Nanobody mutations at the beta-sandwich domain of a Brachionus Clp1 protein

A phenylalanine on a strand near the target's N terminus stood out in this site, where hydrophobic side chains mixed with polar and charged ones. The target was a Clp1 N-terminal beta-sandwich domain-containing protein from Brachionus, and the binder was a nanobody. All structures and binding outcomes here were predicted by computer, and none was measured.

Target sequence: MQEFTLEPLTELRIETSVKCTLQLKSGFAEIFGTELSKNKDYTFPNGGKFAAFTWHGCTITISFLKKKII

Starting nanobody, numbered sequentially rather than by an antibody scheme: QVQLQESGGGLVQAGDSLRLSCAASGRGFSLYTMGWFRQAPGKEREFVAASSWTNKYADSVKGRFTISRNNAKNTVYLQMNSLKPEDTAVYYCVASLVRADVPRPTPSNYAYWGQGTQVTVSS

Structure prediction before any mutation:
Amino acid sequence: MQEFTLEPLTELRIETSVKCTLQLKSGFAEIFGTELSKNKDYTFPNGGKFAAFTWHGCTITISFLKKKII
Amino acid sequence: QVQLQESGGGLVQAGDSLRLSCAASGRGFSLYTMGWFRQAPGKEREFVAASSWTNKYADSVKGRFTISRNNAKNTVYLQMNSLKPEDTAVYYCVASLVRADVPRPTPSNYAYWGQGTQVTVSS
């Protein structure tokens, strides 16, 4: 699991090498104009490109699948 | 699962250079954020350098250290020039499975850590 803290009025652009799950842990963030719910799972595919933006600061976590999915 | 193996550490004199290498296992290396942290005895782990879309350096090493990578060999390097006694630390290779240019990198940004290689700079 990886954790990222963003300062107010900043964006973190992300490209993932594997399928991942993002959660908002604290503060406020949006992806593609959609406000994230705290502690909800948001999934992105292998090679996914996205950006998390925050007006007031946030902490997000990114987790990765460790098992092969059949 | 990514495994990281560092090499190139050692004992040198102030003003000397060293080159650290880190071999990574796994697929998708070109999309990893690779980097280096260091830890001196009794201190917290300190960011040194990261290679993502851009290269980023701690202020304490800018102009002296250069991060580079060879994606074909799944290897990242840290060229350390003009070494000072305060550079003495265990240097850890680190990897993130996401590519991102983090303004203030922290240890929690990286899921994978090598075992570390000792760099000792005598005055």
């Amino acid at each position: 699991m990886q954790e990222f803290t963003l300062e107010p009025l900043t964006e973190l652009r992300i490209e993932t090498s594997v399928k991942c799950t993002l959660q908002l842990k604290s503060g406020f963030a949006e992806i593609f104009g959609t406000e994230l719910s705290k502690n909800k799972d948001y999934t992105f595919p292998n090679g996914g490109k996205f950006a998390a933006f925050t007006w007031h600061g946030c902490t997000i976590t990114i987790s990765f699948l460790k098992k092969k999915i059949i | 699962q990514v495994q990281l193996q560092e090499s190139g550490g050692g004992l040198v004199q102030a003003g000397d250079s060293l080159r650290l290498s880190c071999a990574a296992s796994g697929r998708g290396f070109s999309l990893y954020t690779m980097g280096w942290f260091r830890q001196a005895p009794g201190k917290e782990r300190e960011f040194v350098a990261a290679s993502s879309w851009t290269n980023k350096y701690a202020d304490s090493v800018k102009g002296r250290f250069t991060i580079s990578r060879n994606n074909a060999k799944n290897t990242v390097y840290l060229q350390m020039n003009s070494l000072k006694p305060e550079d003495t630390a265990v240097y850890y290779c680190v990897a993130s499975l996401v590519r991102a240019d983090v303004p203030r990198p922290t240890p929690s940004n990286y899921a994978y850590w090598g075992q570390g290689t000792q760099v000792t700079v005598s005055s």

The starting binder made most of its contacts through CDR3, whose V98, V102 and N109 all lay against that phenylalanine, target F4. Each candidate was built from and compared with the baseline, the best design up to that point.

1. The first candidate carried W53F/N109Q. In CDR2, W53 had rested on target R13, I14 and E15, while N109 had touched F4 and hydrogen-bonded with Q2 and the E3 backbone. The predicted binding call was a large loss, so the starting design remained the baseline. No reliable complex emerged, and neither mutation could be singled out.

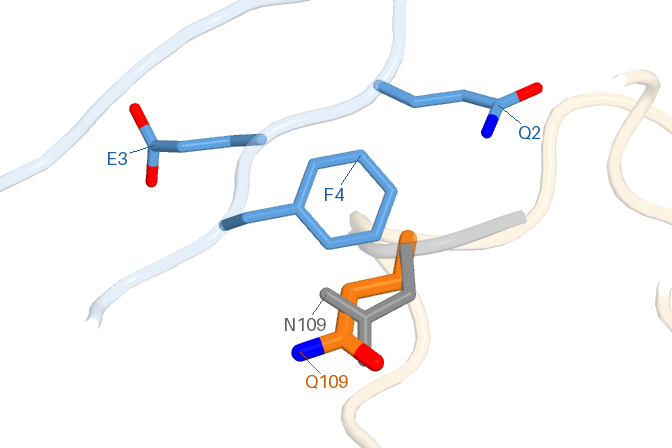
N109Q is shown beside target Q2, E3 and F4, with the old side chain gray, the new one orange and the target residues blue. Each close-up shows one of several predicted models, with close polar atoms joined by dashes; a bond that most other predictions lack is treated as absent in the text.

2. L31E/S96Y replaced a CDR1 leucine lying against target E15 and S17, and a CDR3 serine hydrogen-bonded to target Q2. The modelled interaction lost much of its strength against the baseline. The binder could not be placed with confidence, leaving charge repulsion from E15 and crowding near Q2 as untested explanations.

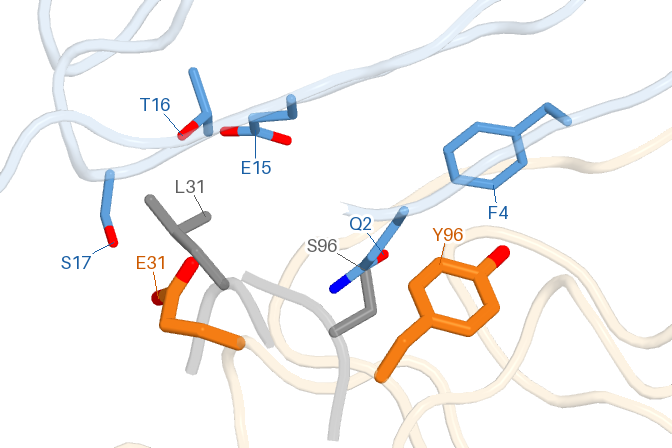
L31E/S96Y is shown with target Q2, F4, E15, T16 and S17.

3. Y32P/V98I/R99K changed both CDR1 and CDR3. Y32 had touched target S17, V98 had sat among F4, I14, T16, I62 and F64, and R99 had paired backbones with E15. With these mutations in place, the target was predicted to be engaged better, and the candidate became the baseline. The new residues kept those contacts except I62. Binder D101 gained a backbone hydrogen bond with target R13, W53 bonded to E15, and A100 reached F4, although L31 lost its contacts and L97 its bond to Q2. CDR3 may have settled better along the target strand, but no single mutation could take the credit.

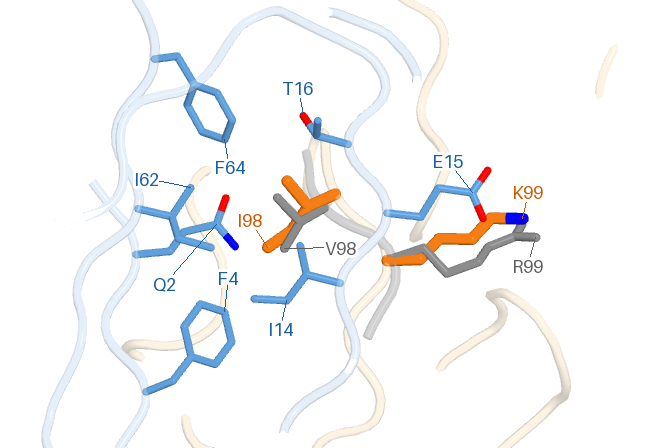
V98I and R99K are shown with target residues including F4, I14, E15 and F64.

4. The binder was altered by F29M, at a CDR1 position then lacking any steady target contact. Its predicted grip stayed about as it was, and the baseline was kept. Methionine found no lasting partner either, consistent with a mild hydrophobic swap at the margin.

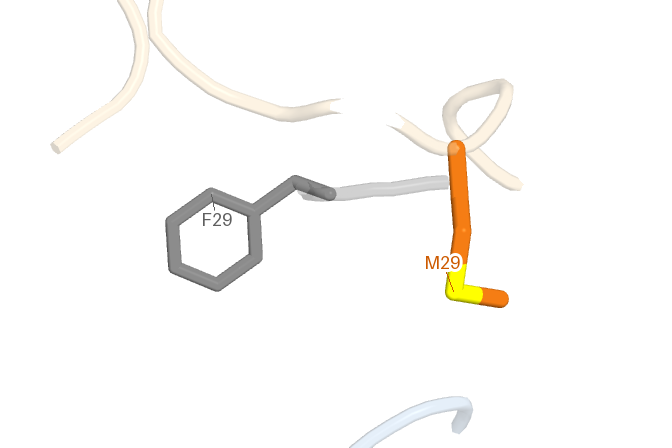
F29M is shown with the old binder laid onto the new pose and no target residue near enough to draw.

5. D101W replaced the CDR3 aspartate that lay against target R13 and hydrogen-bonded to its backbone. The computed call was a large loss. Tryptophan only grazed L12 and R13, and binder A100 came away from L12. The bulky ring probably disrupted the backbone pairing, and it offered no negative charge to the arginine.

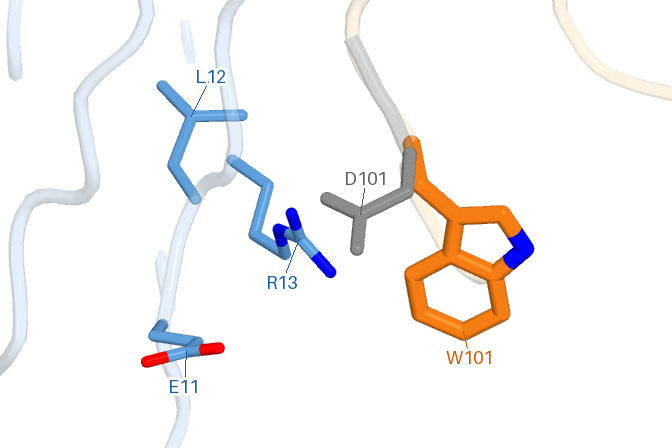
D101W is shown beside target E11, L12 and R13.

6. D101L put leucine in place of the same partner of target R13. The predicted interaction lost strength against the baseline, though less severely than with tryptophan. Leucine also merely brushed L12 and R13, suggesting that the missing aspartate contacts mattered beyond the bulk of a ring.

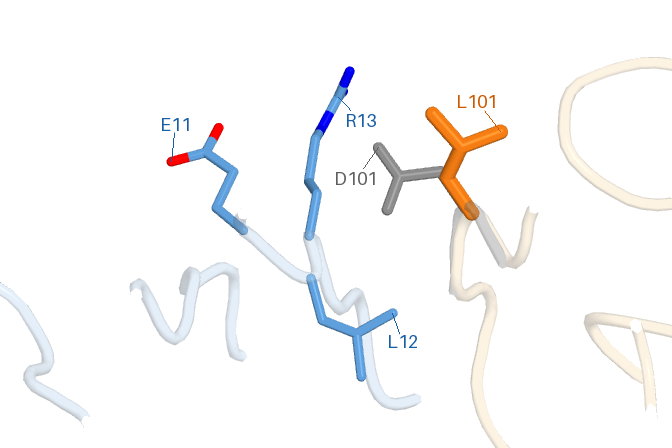
D101L is shown beside target E11, L12 and R13.

7. Y110R changed a CDR3 tyrosine that had only skimmed target Q2. With arginine in place, the modelled target was engaged far worse. The faint Q2 contact persisted, while binder A100 lost target L12. These changes hardly explained the result; perhaps the tyrosine supported the loop's shape.

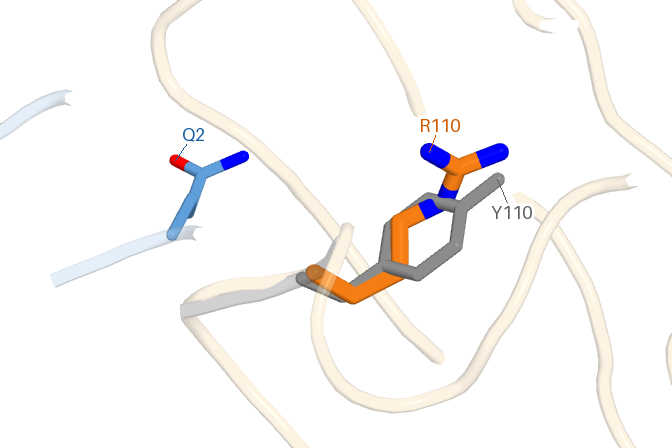
Y110R is shown near target Q2.

8. The binder was altered by W53F/A111G. W53 had lain against target R13 and E15 and hydrogen-bonded to E15, while A111 in CDR3 had touched Q2. The predicted grip tightened, making this the baseline. F53 kept the packing without the hydrogen bond, and G111 scarcely reached Q2, so the contacts did not explain the gain. Since W53F was tolerated here, N109Q became the likelier cause of the first candidate's loss, although the backgrounds differed.

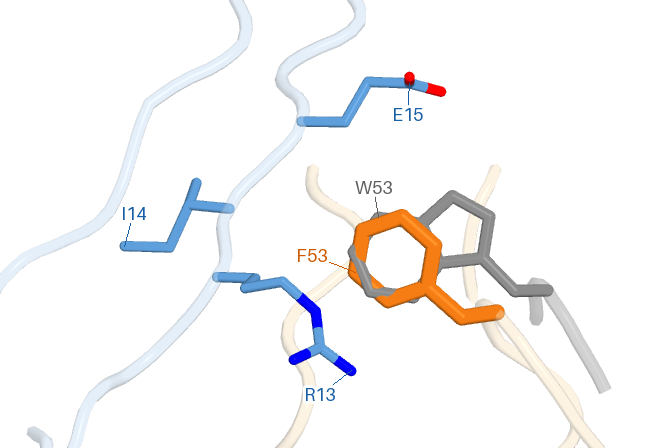
W53F is shown with target R13, I14 and E15.

9. F29A/D101V/N109S came next. In the new baseline, F29 rested on target V18, D101 had a salt bridge as well as its backbone bond with R13, and N109 held Q2, E3 and F4. The predicted call was a large loss. S109 preserved the asparagine's contacts, and V101 kept the backbone pairing but could not form the salt bridge. A29 left V18 and binder P32 left S17, while P103 reached target L6. The lost charge and CDR1 packing were both plausible causes.

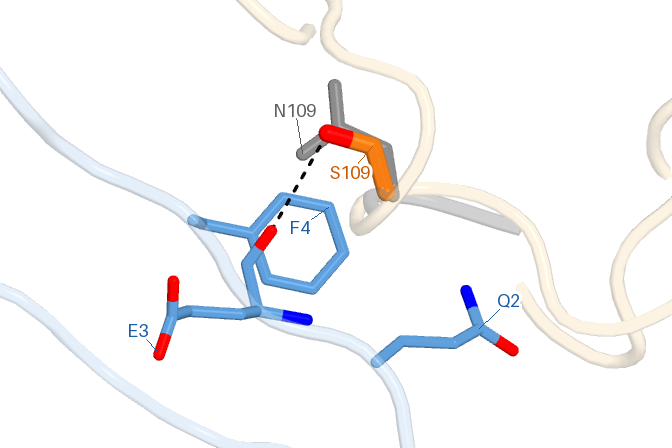
N109S is shown with target Q2, E3 and F4.

10. S96Q/N109T changed two residues hydrogen-bonded to target Q2, with N109 also contacting E3 and F4. The computed interaction was far weaker than the baseline's. Q96 still bonded to Q2 and now touched F4, whereas T109 kept E3 and F4 but lost the bond from its backbone to Q2. Extra length or branching may have strained this corner.

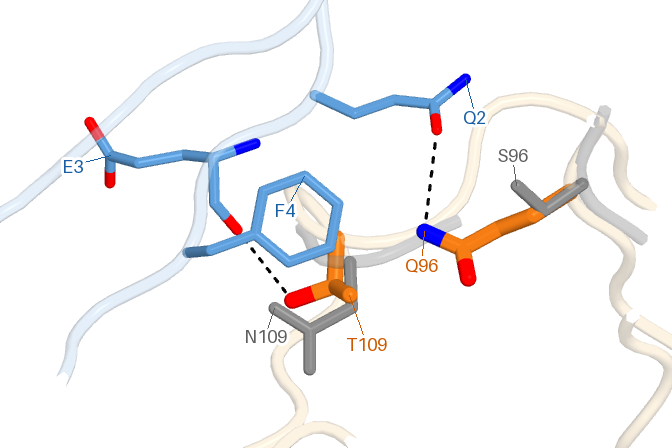
S96Q/N109T is shown with target Q2, E3 and F4.

11. K99R/S108W changed CDR3 residues that paired backbones with target E15 and E3, respectively. With both in place, the target was predicted to be engaged about as well as by the baseline, which was retained. Both pairings survived. Such bonds use main-chain atoms, which probably explained why even tryptophan could replace serine.

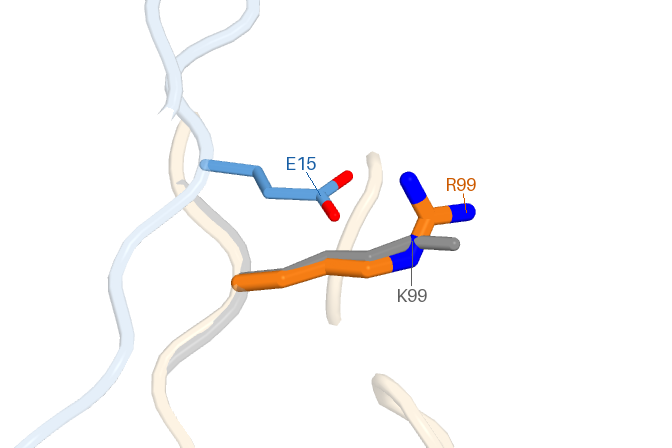
K99R is shown beside target E15.

12. The binder was altered by I98V/A100L/G111P. I98 had nestled among target F4, I14, T16, I62 and F64, A100 had touched F4 and L12, and G111 had grazed Q2. The modelled grip loosened greatly. V98 lost F4 and I62, L100 lost L12, and binder P32 left S17. New contacts formed, including P111 with target Q2 and V102 with L12, so the loop may have shifted to a poorer fit.

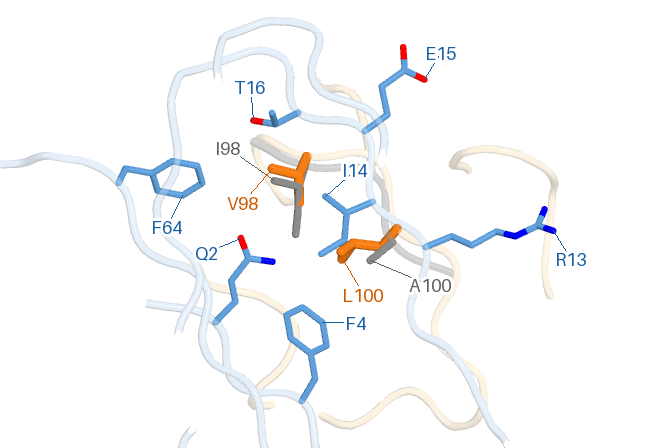
I98V and A100L are shown with target residues including F4, I14, T16 and F64.

13. S52G removed a CDR2 side chain that had no stable contact with the target. The predicted call was essentially no change, and the baseline stood. Glycine made no lasting contact either, suggesting that this serine contributed little.

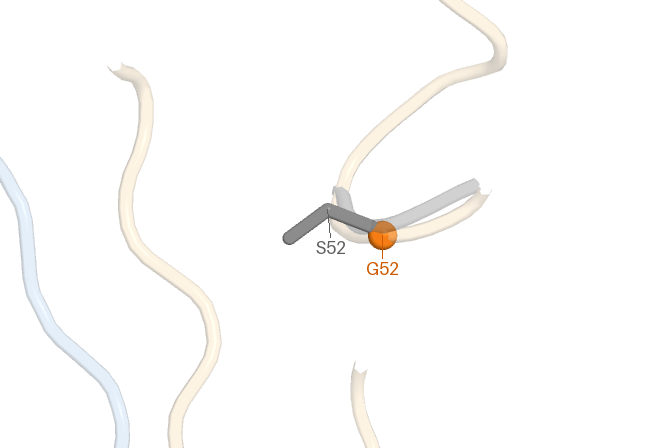
S52G is shown with no target residue close enough to draw.

14. I98Y replaced the isoleucine seated among target F4, I14, T16, I62 and F64. The interaction was predicted to weaken sharply against the baseline. Tyrosine lost I62 and reached Q2, while binder S96 and N109 both lost their hydrogen bonds to Q2. Although F53 gained target I14, the larger side chain at 98 apparently upset the neighbouring polar network.

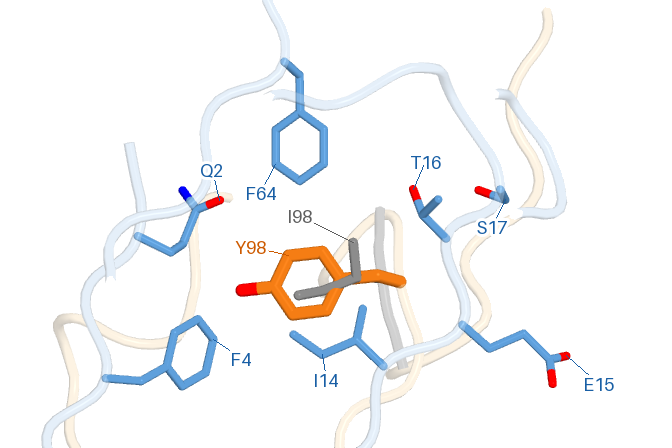
I98Y is shown with target residues including Q2, F4, I14, T16 and F64.

15. In F29E/S96G/A100S, the old residues had touched target V18, hydrogen-bonded to Q2, and rested on F4 and L12, respectively. With these mutations in place, the modelled target was engaged far worse. E29 had no steady contact, G96 hardly met Q2, and S100 kept only F4. Binder L97 also lost a hydrogen bond to target S17. Several small losses may have added up.

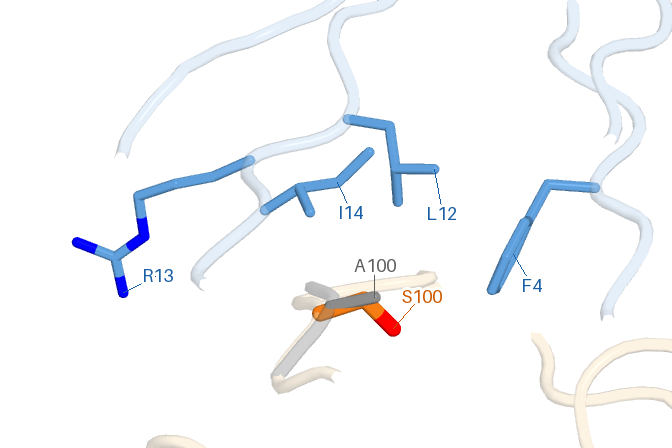
A100S is shown with target F4, L12, R13 and I14.

16. The binder was altered by V102Q, at a CDR3 position lying against target F4. Its predicted grip tightened, and the candidate became the baseline. Glutamine lay against F4 too, so the contacts did not reveal why. Its methylene groups may have covered the ring while its amide faced water.

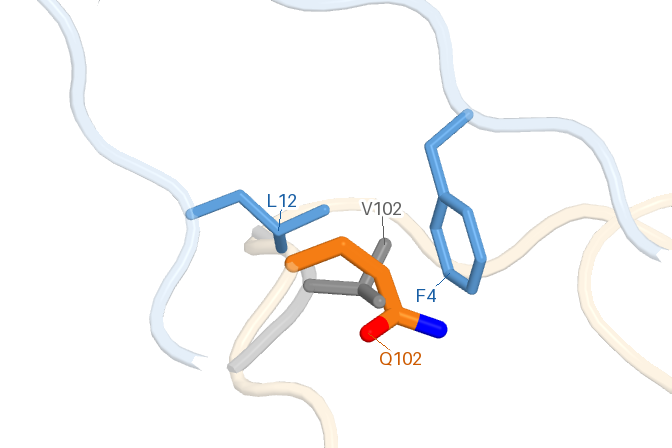
V102Q is shown with target F4 and L12.

17. F53S/S96A/L97Y followed. F53 had rested on target R13 and E15, S96 had bonded to Q2, and L97 had paired backbones with S17 while touching V18 and F64. The computed call was a large loss. No dependable bound arrangement was found, so lost packing, a missing hydroxyl and added bulk could not be separated as causes.

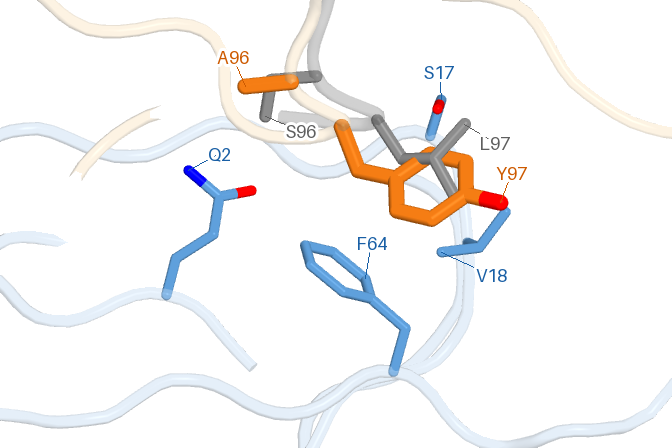
S96A and L97Y are shown with target Q2, S17, V18 and F64.

18. S96G/Y110G removed the serine bonded to target Q2 and the tyrosine that skimmed it. The predicted interaction lost much of its strength, and the baseline was kept. The binder again had no trustworthy placement. Two glycines may have made CDR3 too flexible.

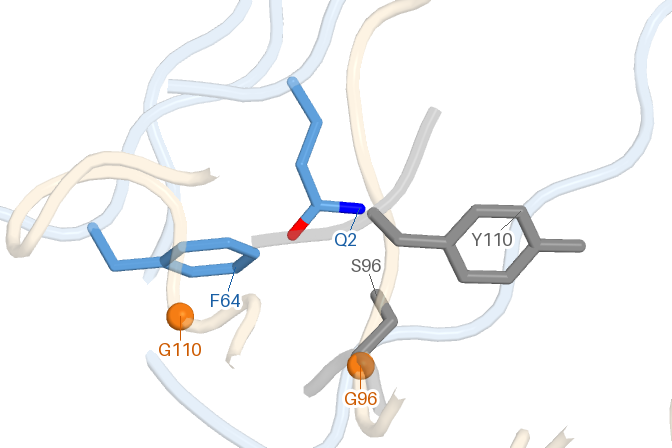
S96G/Y110G is shown laid onto the earlier design's pose, near target Q2 and F64.

The best design was candidate 16, which carried Y32P/W53F/V98I/R99K/V102Q/A111G. Its interface was modelled with confidence, and it was predicted to bind far better than the starting nanobody.

Final sequence: QVQLQESGGGLVQAGDSLRLSCAASGRGFSLPTMGWFRQAPGKEREFVAASSFTNKYADSVKGRFTISRNNAKNTVYLQMNSLKPEDTAVYYCVASLIKADQPRPTPSNYGYWGQGTQVTVSS

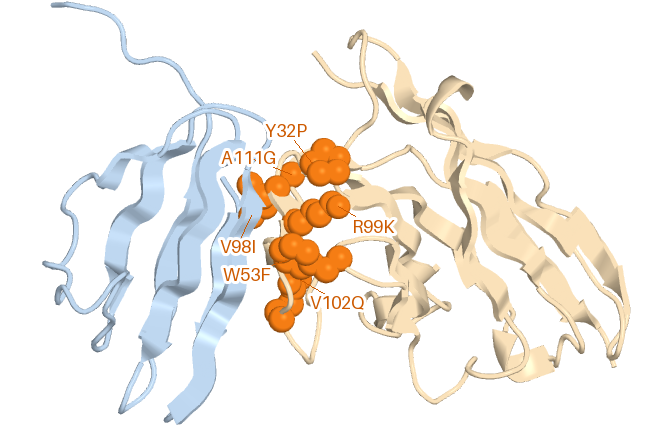
The whole final complex is shown with the target pale blue, the binder pale orange and the side chains that differ from the start as orange spheres.

The predictions favored a CDR3 that paired its backbone with the target's, through binder positions 97, 99, 101 and 108 against target S17, E15, R13 and E3. They favored aliphatic side chains at the hydrophobic patch, with I98 among target F4, I14, I62 and F64, and L97 on V18 and F64. A small A100 and a glutamine at 102 added packing on F4.

Around that core, the favored binder offered aspartate at 101 to target R13, and compact polar S96 and N109 to the Q2 and E3 corner, although 96, 97, 100 and 109 were never changed alone. An aromatic residue at 53 covered target R13 and E15, and R104, never varied, formed a salt bridge with E7. Positions 52, 99 and 108 tolerated the substitutions tried. The predictions argued against tyrosine at 98, hydrophobic replacements for D101, and giving up Y110, however slight its direct contact appeared.